The target is an IrrE N-terminal-like domain-containing protein from unclassified Acidobacteriota.

Target sequence: MKIELSPPMKRVMTSDLMQRIERTLEEFPELRSYTLKVGLVMHSDVHGNADSRNKVIRLNTRAKSGTTYFTIAHELTHLLQRPGLGIVPYGEIQCDIYTLARSSLFTDDMPTYLPGLSCKKREWIHHATAIREMCIEAIEVRKVRRTYIAWLSRAIDEYFSRRHPPS

Starting minibinder: MLEELIERLKELLLRVLKSRFEDEEAMREIDAVLEEIKRVAGGRRVALRLRLKNGQIAYFGEGQPEHSNIIAQTRPEEIVEISKSIE

Structure prediction before any mutation:
């Protein structure tokens, strides 16, 4: 695996961030032969993005959530969403599901796109393991059902209903 | 003043896309312009609406995160139209 930094990223890269990227890449054997480019987002309101055609991920080094293990892994997961690969299905919800399922390392930040998450960001740590287990199960459900995202949405709703019953 | 900020945002976006996210000055200025747009918009949501050659629509500014990946992969020559979106 080779990592190339864009000129803007070179100016702000730290050893801590590089170590997080390298540690994250250990969980992505599918990318081992890639030359990965790492750059910066153009806008501070975005945590990250990806350009799968050019094997680029971009991060927001000015935001706390822009350099978490989850965010780095989310953008790397986008590189696996090509239709012909059969590794990760296309979509942002799908990206969150497969990112959380891939490793417990990637639970350090709250996902953006999962349906039914009704917790605050500061509460995520208390639910992260349970939600990750549901994402792992949803991937198994997908093997026999096309409606696995609806299944996951229901599971998450039921999980939070047990903790915050309807009035 | 809002119209001037929107035109500046459009110029900056095109510079960033043309440079493939390497124009550091334009990227820093985008944040400043977006912050100023928020200040003068009075609670309205302001974004650029991009129509692409392949028919896709993407929003830059207060868009959905899915639009960020579309825009991140877009070259300037793939954009047919940029208009304002004010809610």
């Amino acid at each position: 695996m080779k990592i190339e930094l864009s000129p803007p990223m070179k100016r702000v890269m730290t050893s801590d961030l590089m170590q997080r990227i390298e540690r994250t890449l250990e969980e992505f054997p599918e990318l081992r032969s890639y030359t990965l480019k790492v750059g910066l987002v153009m806008h501070s309101d975005v945590h990250g993005n990806a350009d799968s055609r050019n094997k680029v991920i971009r991060l927001n080094t000015r935001a706390k959530s822009g350099t978490t293990y989850f965010t780095i892994a989310h953008e790397l997961t986008h590189l696996l969403q090509r239709p012909g690969l059969g590794i990760v299905p296309y979509g942002e919800i799908q990206c969150d599901i497969y990112t959380l399922a891939r490793s417990s390392l990637f639970t350090d930040d709250m996902p953006t796109y999962l349906p039914g998450l009704s917790c605050k960001k500061r509460e995520w740590i208390h639910h992260a393991t349970a939600i990750r287990e549901m994402c792992i199960e949803a991937i198994e459900v997908r093997k026999v059902r096309r409606t696995y995202i609806a299944w996951l949405s229901r599971a998450i709703d039921e999980y939070f209903s047990r903790r915050h019953p309807p009035s | 003043m809002l119209e001037e900020l929107i035109e500046r945002l459009k110029e900056l976006l095109l510079r960033v896309l043309k440079s493939r996210f390497e124009d550091e000055e334009a990227m820093r200025e985008i944040d400043a312009v977006l912050e100023e747009i928020k200040r003068v918009a009075g609670g309205r949501r302001v974004a650029l609406r991009l129509r692409l050659k392949n028919g896709q629509i993407a929003y830059f500014g207060e868009g959905q995160p899915e639009h960020s990946n579309i825009i991140a992969q877009t070259r300037p020559e793939e954009i047919v139209e940029i208009s304002k979106s004010i809610e």

All structures and outcomes here are computed predictions, and none comes from an experiment.

What happens when Pro65, in the binder's third helix, is mutated to Leu? The predicted effect is strongly negative. Proline rests against the target's Tyr113, whereas the Leu variant has no reliable bound arrangement. A branched, greasy side chain may fit poorly here. The starting design remains the baseline.

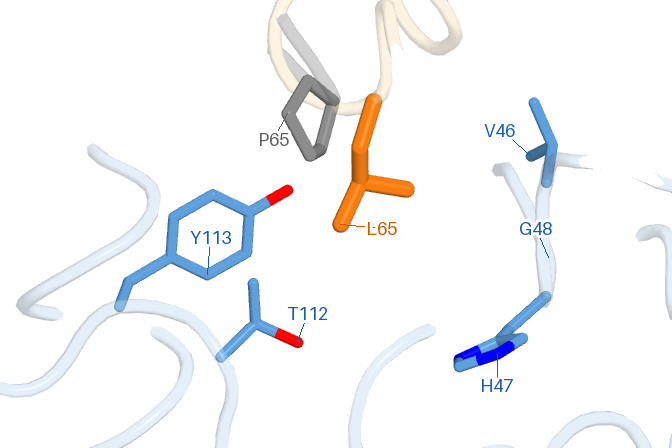
Pro65 to Leu, overlaid on the baseline pose near the target's Val46 and Tyr113, with the old side chain gray, the new one orange and target residues blue. Here and below, any dashes link polar atoms that lie close in one sampled model; the discussion ignores those that don't recur across predictions.

How does the binder fare with Ala72 to Lys in helix 3 and Glu78 to Pro in a loop? It underperforms badly in silico, and both mutations are dropped. Ala72 sits against the target's Asn49 and hydrogen-bonds through its backbone to Arg58, while Glu78 pairs with the target's Arg53. The variant cannot be placed with confidence, perhaps because lysine crowds the site or proline removes that charge pair.

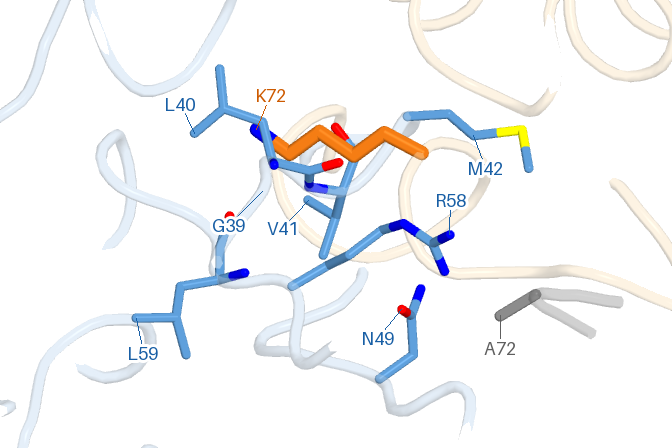
Ala72 to Lys, overlaid on the baseline pose beside the target's Asn49 and Arg58.

What about Arg20 to Gly with Phe21 to Tyr, in the loop after helix 1? The modelled interface improves, and this becomes the baseline. Glycine gives up a hydrogen bond to the target's Asn54, while tyrosine keeps the ring against its Met42 and Arg58. Added loop flexibility or a more polar ring could help, but the contacts do not explain the gain.

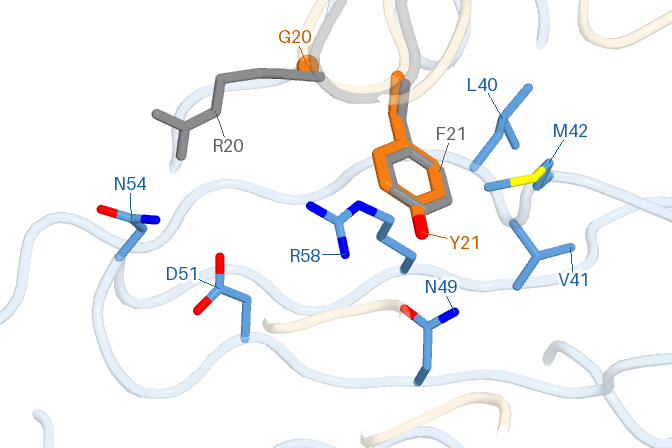
Arg20 to Gly and Phe21 to Tyr, with the target's Met42, Asn54 and Arg58.

What follows from Val16 to Tyr in helix 1 and Glu22 to Gln in the next loop? The pair is computed to be very unfavorable and is discarded. Val16 touches the target's Met42, and Glu22 lies on its Pro7 and forms a salt bridge with Lys37. No dependable pose remains; extra bulk, lost charge or both could be responsible.

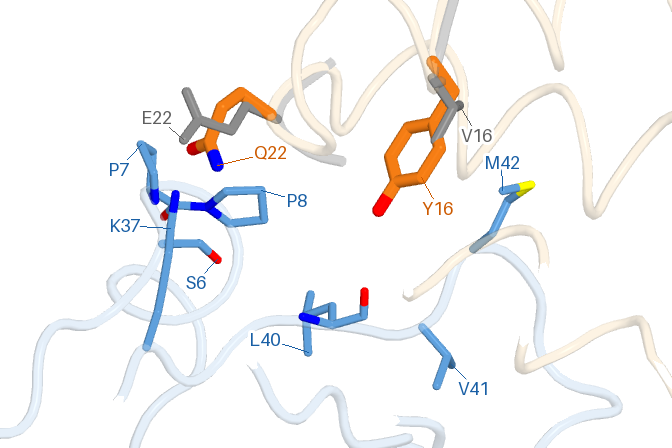
Val16 to Tyr and Glu22 to Gln, overlaid on the baseline pose near the target's Pro7, Lys37 and Met42.

Suppose Leu17 in helix 1 becomes Met and Tyr21 returns to Phe? The modelled interaction gets much weaker, so the baseline stands. Position 17 loses a faint contact with the target's Met42, while Phe21 keeps tyrosine's partners. Elsewhere, the binder's Ile30 and Ser68 leave the target's His43 and Val46, suggesting a shift that cannot be assigned to either mutation.

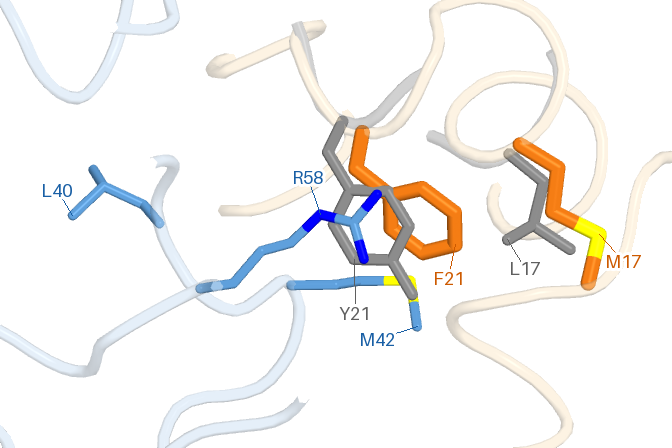
Leu17 to Met and Tyr21 to Phe, with the target's Leu40, Met42 and Arg58.

Does Glu62 to Ile, in the loop before helix 3, matter? The predicted effect is neutral, and Glu stays. Neither side chain consistently reaches the target, which probably explains the indifference.

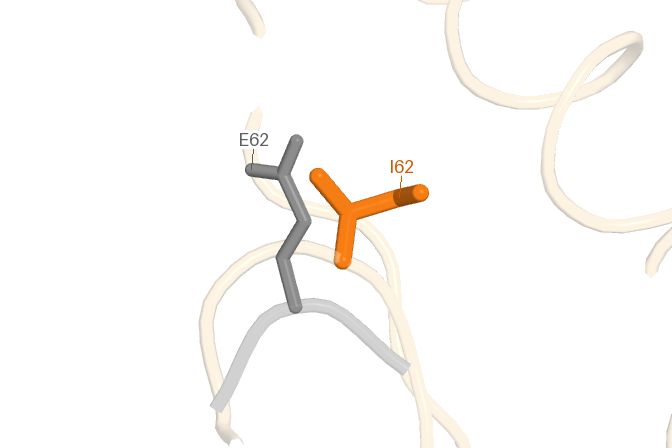
Glu62 to Ile, with no target residue near enough to draw.

What comes of Asn69 to Phe in helix 3 with Arg75 to Leu in the following loop? The modelled interface deteriorates sharply, and neither is kept. Asn69 hydrogen-bonds to the target's Ala50 backbone and Glu92; phenylalanine instead leans on its His78 and Tyr90. Leu75 removes a like charge near the target's Arg53, which should help, so the lost hydrogen bonds are the likelier cause.

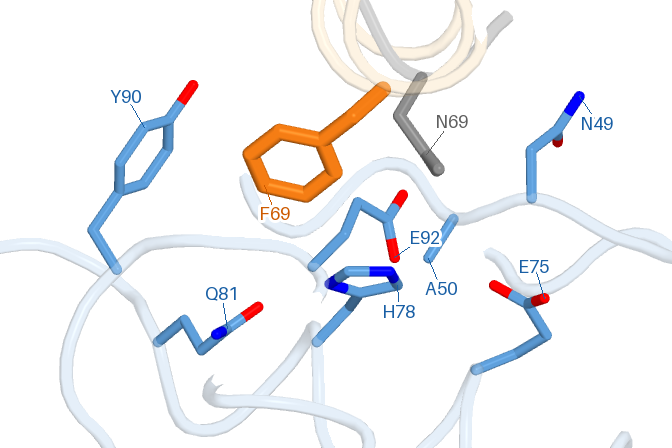
Asn69 to Phe among the target's Ala50, His78, Tyr90 and Glu92.

How do Leu50 to Ile in the first strand and Pro65 to Arg compare with the baseline? They perform about equally in silico and are not adopted. Position 50 has no steady target contact either way. Arginine trades proline's packing on the target's Tyr113 for glancing contacts with Asp45, Val46, Thr112 and Tyr113, apparently an even exchange.

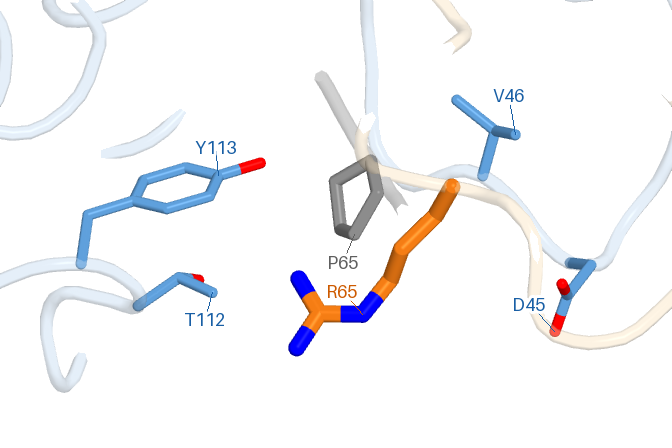
Pro65 to Arg near the target's Asp45, Val46, Thr112 and Tyr113.

What if Ile30 to Gln, in helix 2, accompanies Glu62 to Ile? The variant outperforms the baseline in silico and replaces it. Gln30 gives up packing on the target's Met42 and His43, and Ile62 grazes its Asp45. The target's Met42 exchanges the binder's Leu13, Val16 and Tyr21 for Arg28 and Asp31, while Tyr21 gains the target's Val41. Since Ile62 alone was neutral, Gln30 probably drives this reseating, possibly with its help.

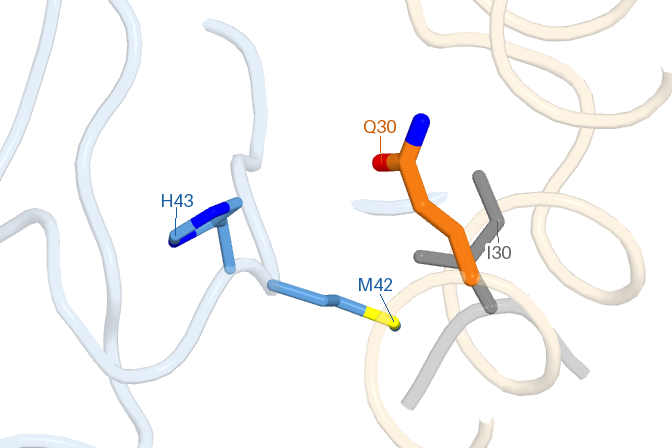
Ile30 to Gln beside the target's Met42 and His43.

Does the binder respond to Glu22 to Asn? The computed result is essentially unchanged, and Glu is retained. The shorter, neutral residue loses the salt bridge to the target's Lys37 and only brushes Ser6, Pro7 and Pro8, so that bridge seems dispensable here.

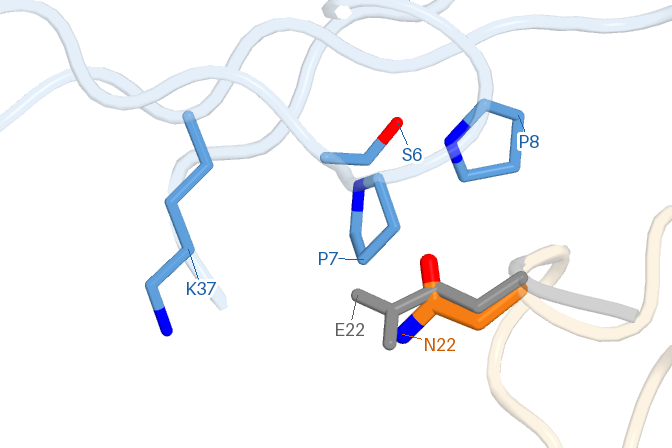
Glu22 to Asn with the target's Ser6, Pro7, Pro8 and Lys37.

What does Tyr21 to Met do? The modelled interaction gets weaker, so Tyr stays. Methionine still meets the target's Arg58 but loses Val41, and the binder's Glu22 and Met27 slip off the target's Pro7 and Pro8. A flat ring may brace this loop better than a flexible chain.

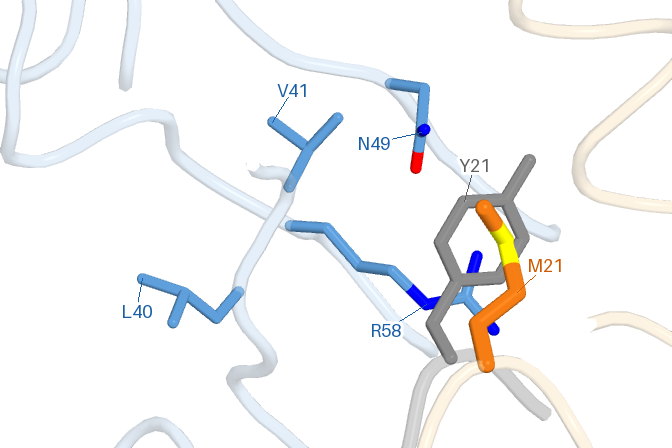
Tyr21 to Met near the target's Val41 and Arg58.

What happens with Glu24 to Lys and Leu34 to Phe, both in helix 2? The predicted effect is heavily negative, and the baseline holds. Glu24 lies on the target's Pro8 and pairs with Arg11, while Leu34 nestles against its His43. No trustworthy pose emerges: lysine would plausibly repel Arg11, and phenylalanine may be too large.

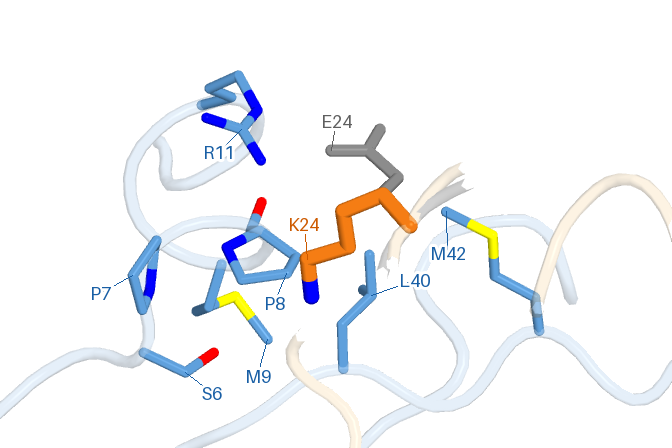
Glu24 to Lys, overlaid on the baseline pose near the target's Pro8 and Arg11.

Does Ile62 to Gln make a difference? The modelled interface is about as good as before, and Ile remains. Both residues merely skim the target's Asp45, so polarity appears to matter little at this edge.

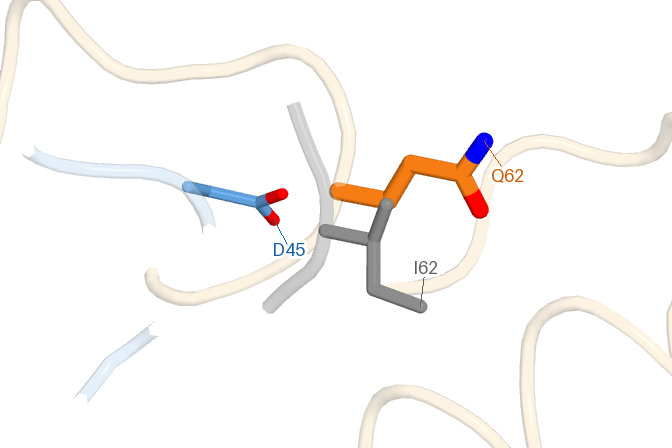
Ile62 to Gln beside the target's Asp45.

How do Leu34 to His and Ala72 to His work together? They are computed to be unfavorable and are set aside. His34 keeps leucine's contact with the target's His43 and adds a hydrogen bond to Asp45; His72 keeps alanine's packing on the target's Asn49 and hydrogen-bonds to it. However, the binder's Pro65 loses its backbone bond to the target's Tyr113. The rings may gain local bonds at the expense of overall fit.

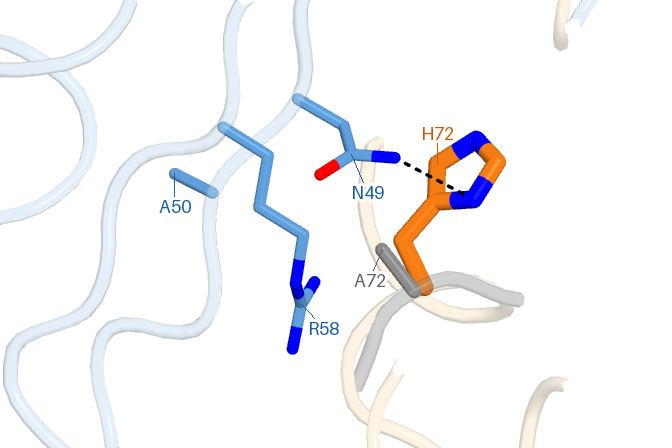
Ala72 to His with the target's Asn49, Ala50 and Arg58.

What results from Glu22 to Gln with Gly61 to Ala, in the loop after strand 2? This step underperforms in silico and is not carried forward. Gln22 loses the bridge to the target's Lys37, and position 61 shifts its light contact from the target's His43 to Asp45. The bond from the binder's Pro65 to the target's Tyr113 also disappears. Because Asn22 tolerated losing the bridge, a stiffer loop at Ala61 is a plausible cause, though it is not isolated.

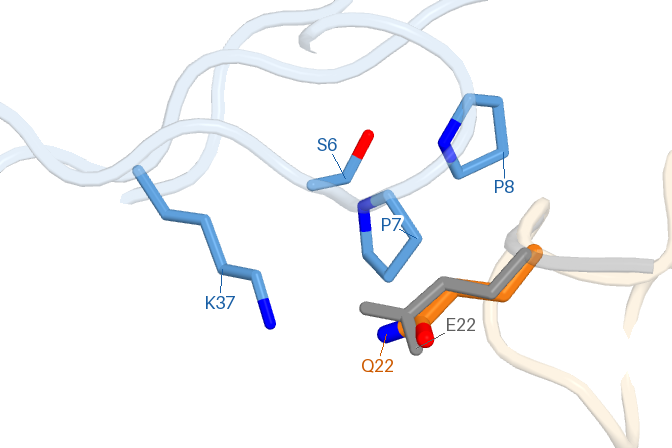
Glu22 to Gln near the target's Pro7, Pro8 and Lys37.

What does Pro65 to Arg do alone on the current baseline? The predicted effect is positive, and it is kept. Arginine preserves the backbone bond to the target's Tyr113, packs against Tyr113 and Asp45, and forms a salt bridge with Asp45 as the binder's Lys38 loses its own. Its earlier neutral showing came with Ile50 and before Gln30 and Ile62, so the benefit probably depends on context.

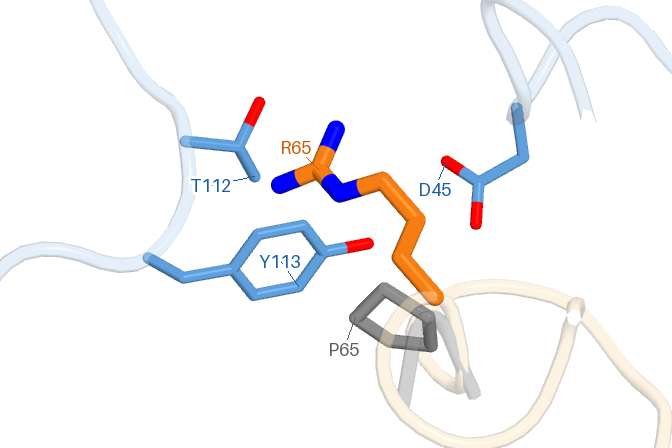
Pro65 to Arg with the target's Asp45, Thr112 and Tyr113.

This design, carrying Gly20, Tyr21, Gln30, Ile62 and Arg65, is the best overall and far outperforms the start in silico: MLEELIERLKELLLRVLKSGYEDEEAMREQDAVLEEIKRVAGGRRVALRLRLKNGQIAYFGIGQREHSNIIAQTRPEEIVEISKSIE

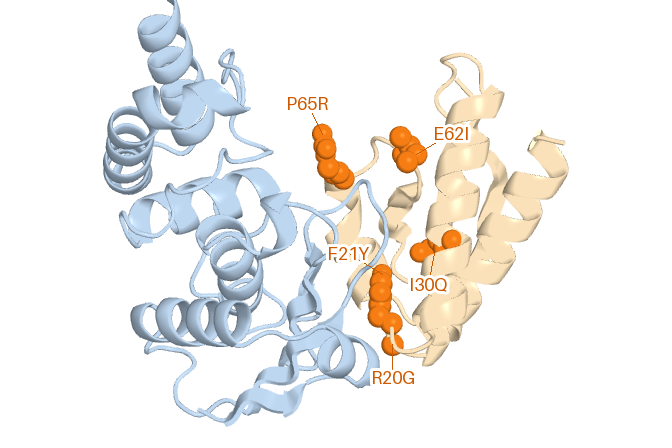
The final complex, with the target pale blue, the binder pale orange and side chains that differ from the start as orange spheres.

The predictions favor a binder that wraps the target's loop from Val41 to Asp45: Tyr21 on Val41 and Arg58, Met27 on Met42, Asp31 hydrogen-bonding to Ser44, and Leu34 and Phe60 on His43. They favor complementary charges, with Arg65 facing the target's Asp45, Glu24 its Arg11 and Glu78 its Arg53. Helix 3 contributes a small Ala72 against the target's Asn49, and polar Asn69 and Gln73 bonding to the stretch from Ala50 to Arg53. Polar Gln30 suits the modelled fit despite making no steady contact, while position 62 is permissive and position 22 accepts Asn.

The clearest things to avoid are Leu65 and Met21. Bulkier residues at 16, 34, 69 and 72, Lys24, Pro78, Ala61 and Met17 are also suspect, although each was tried only alongside another mutation.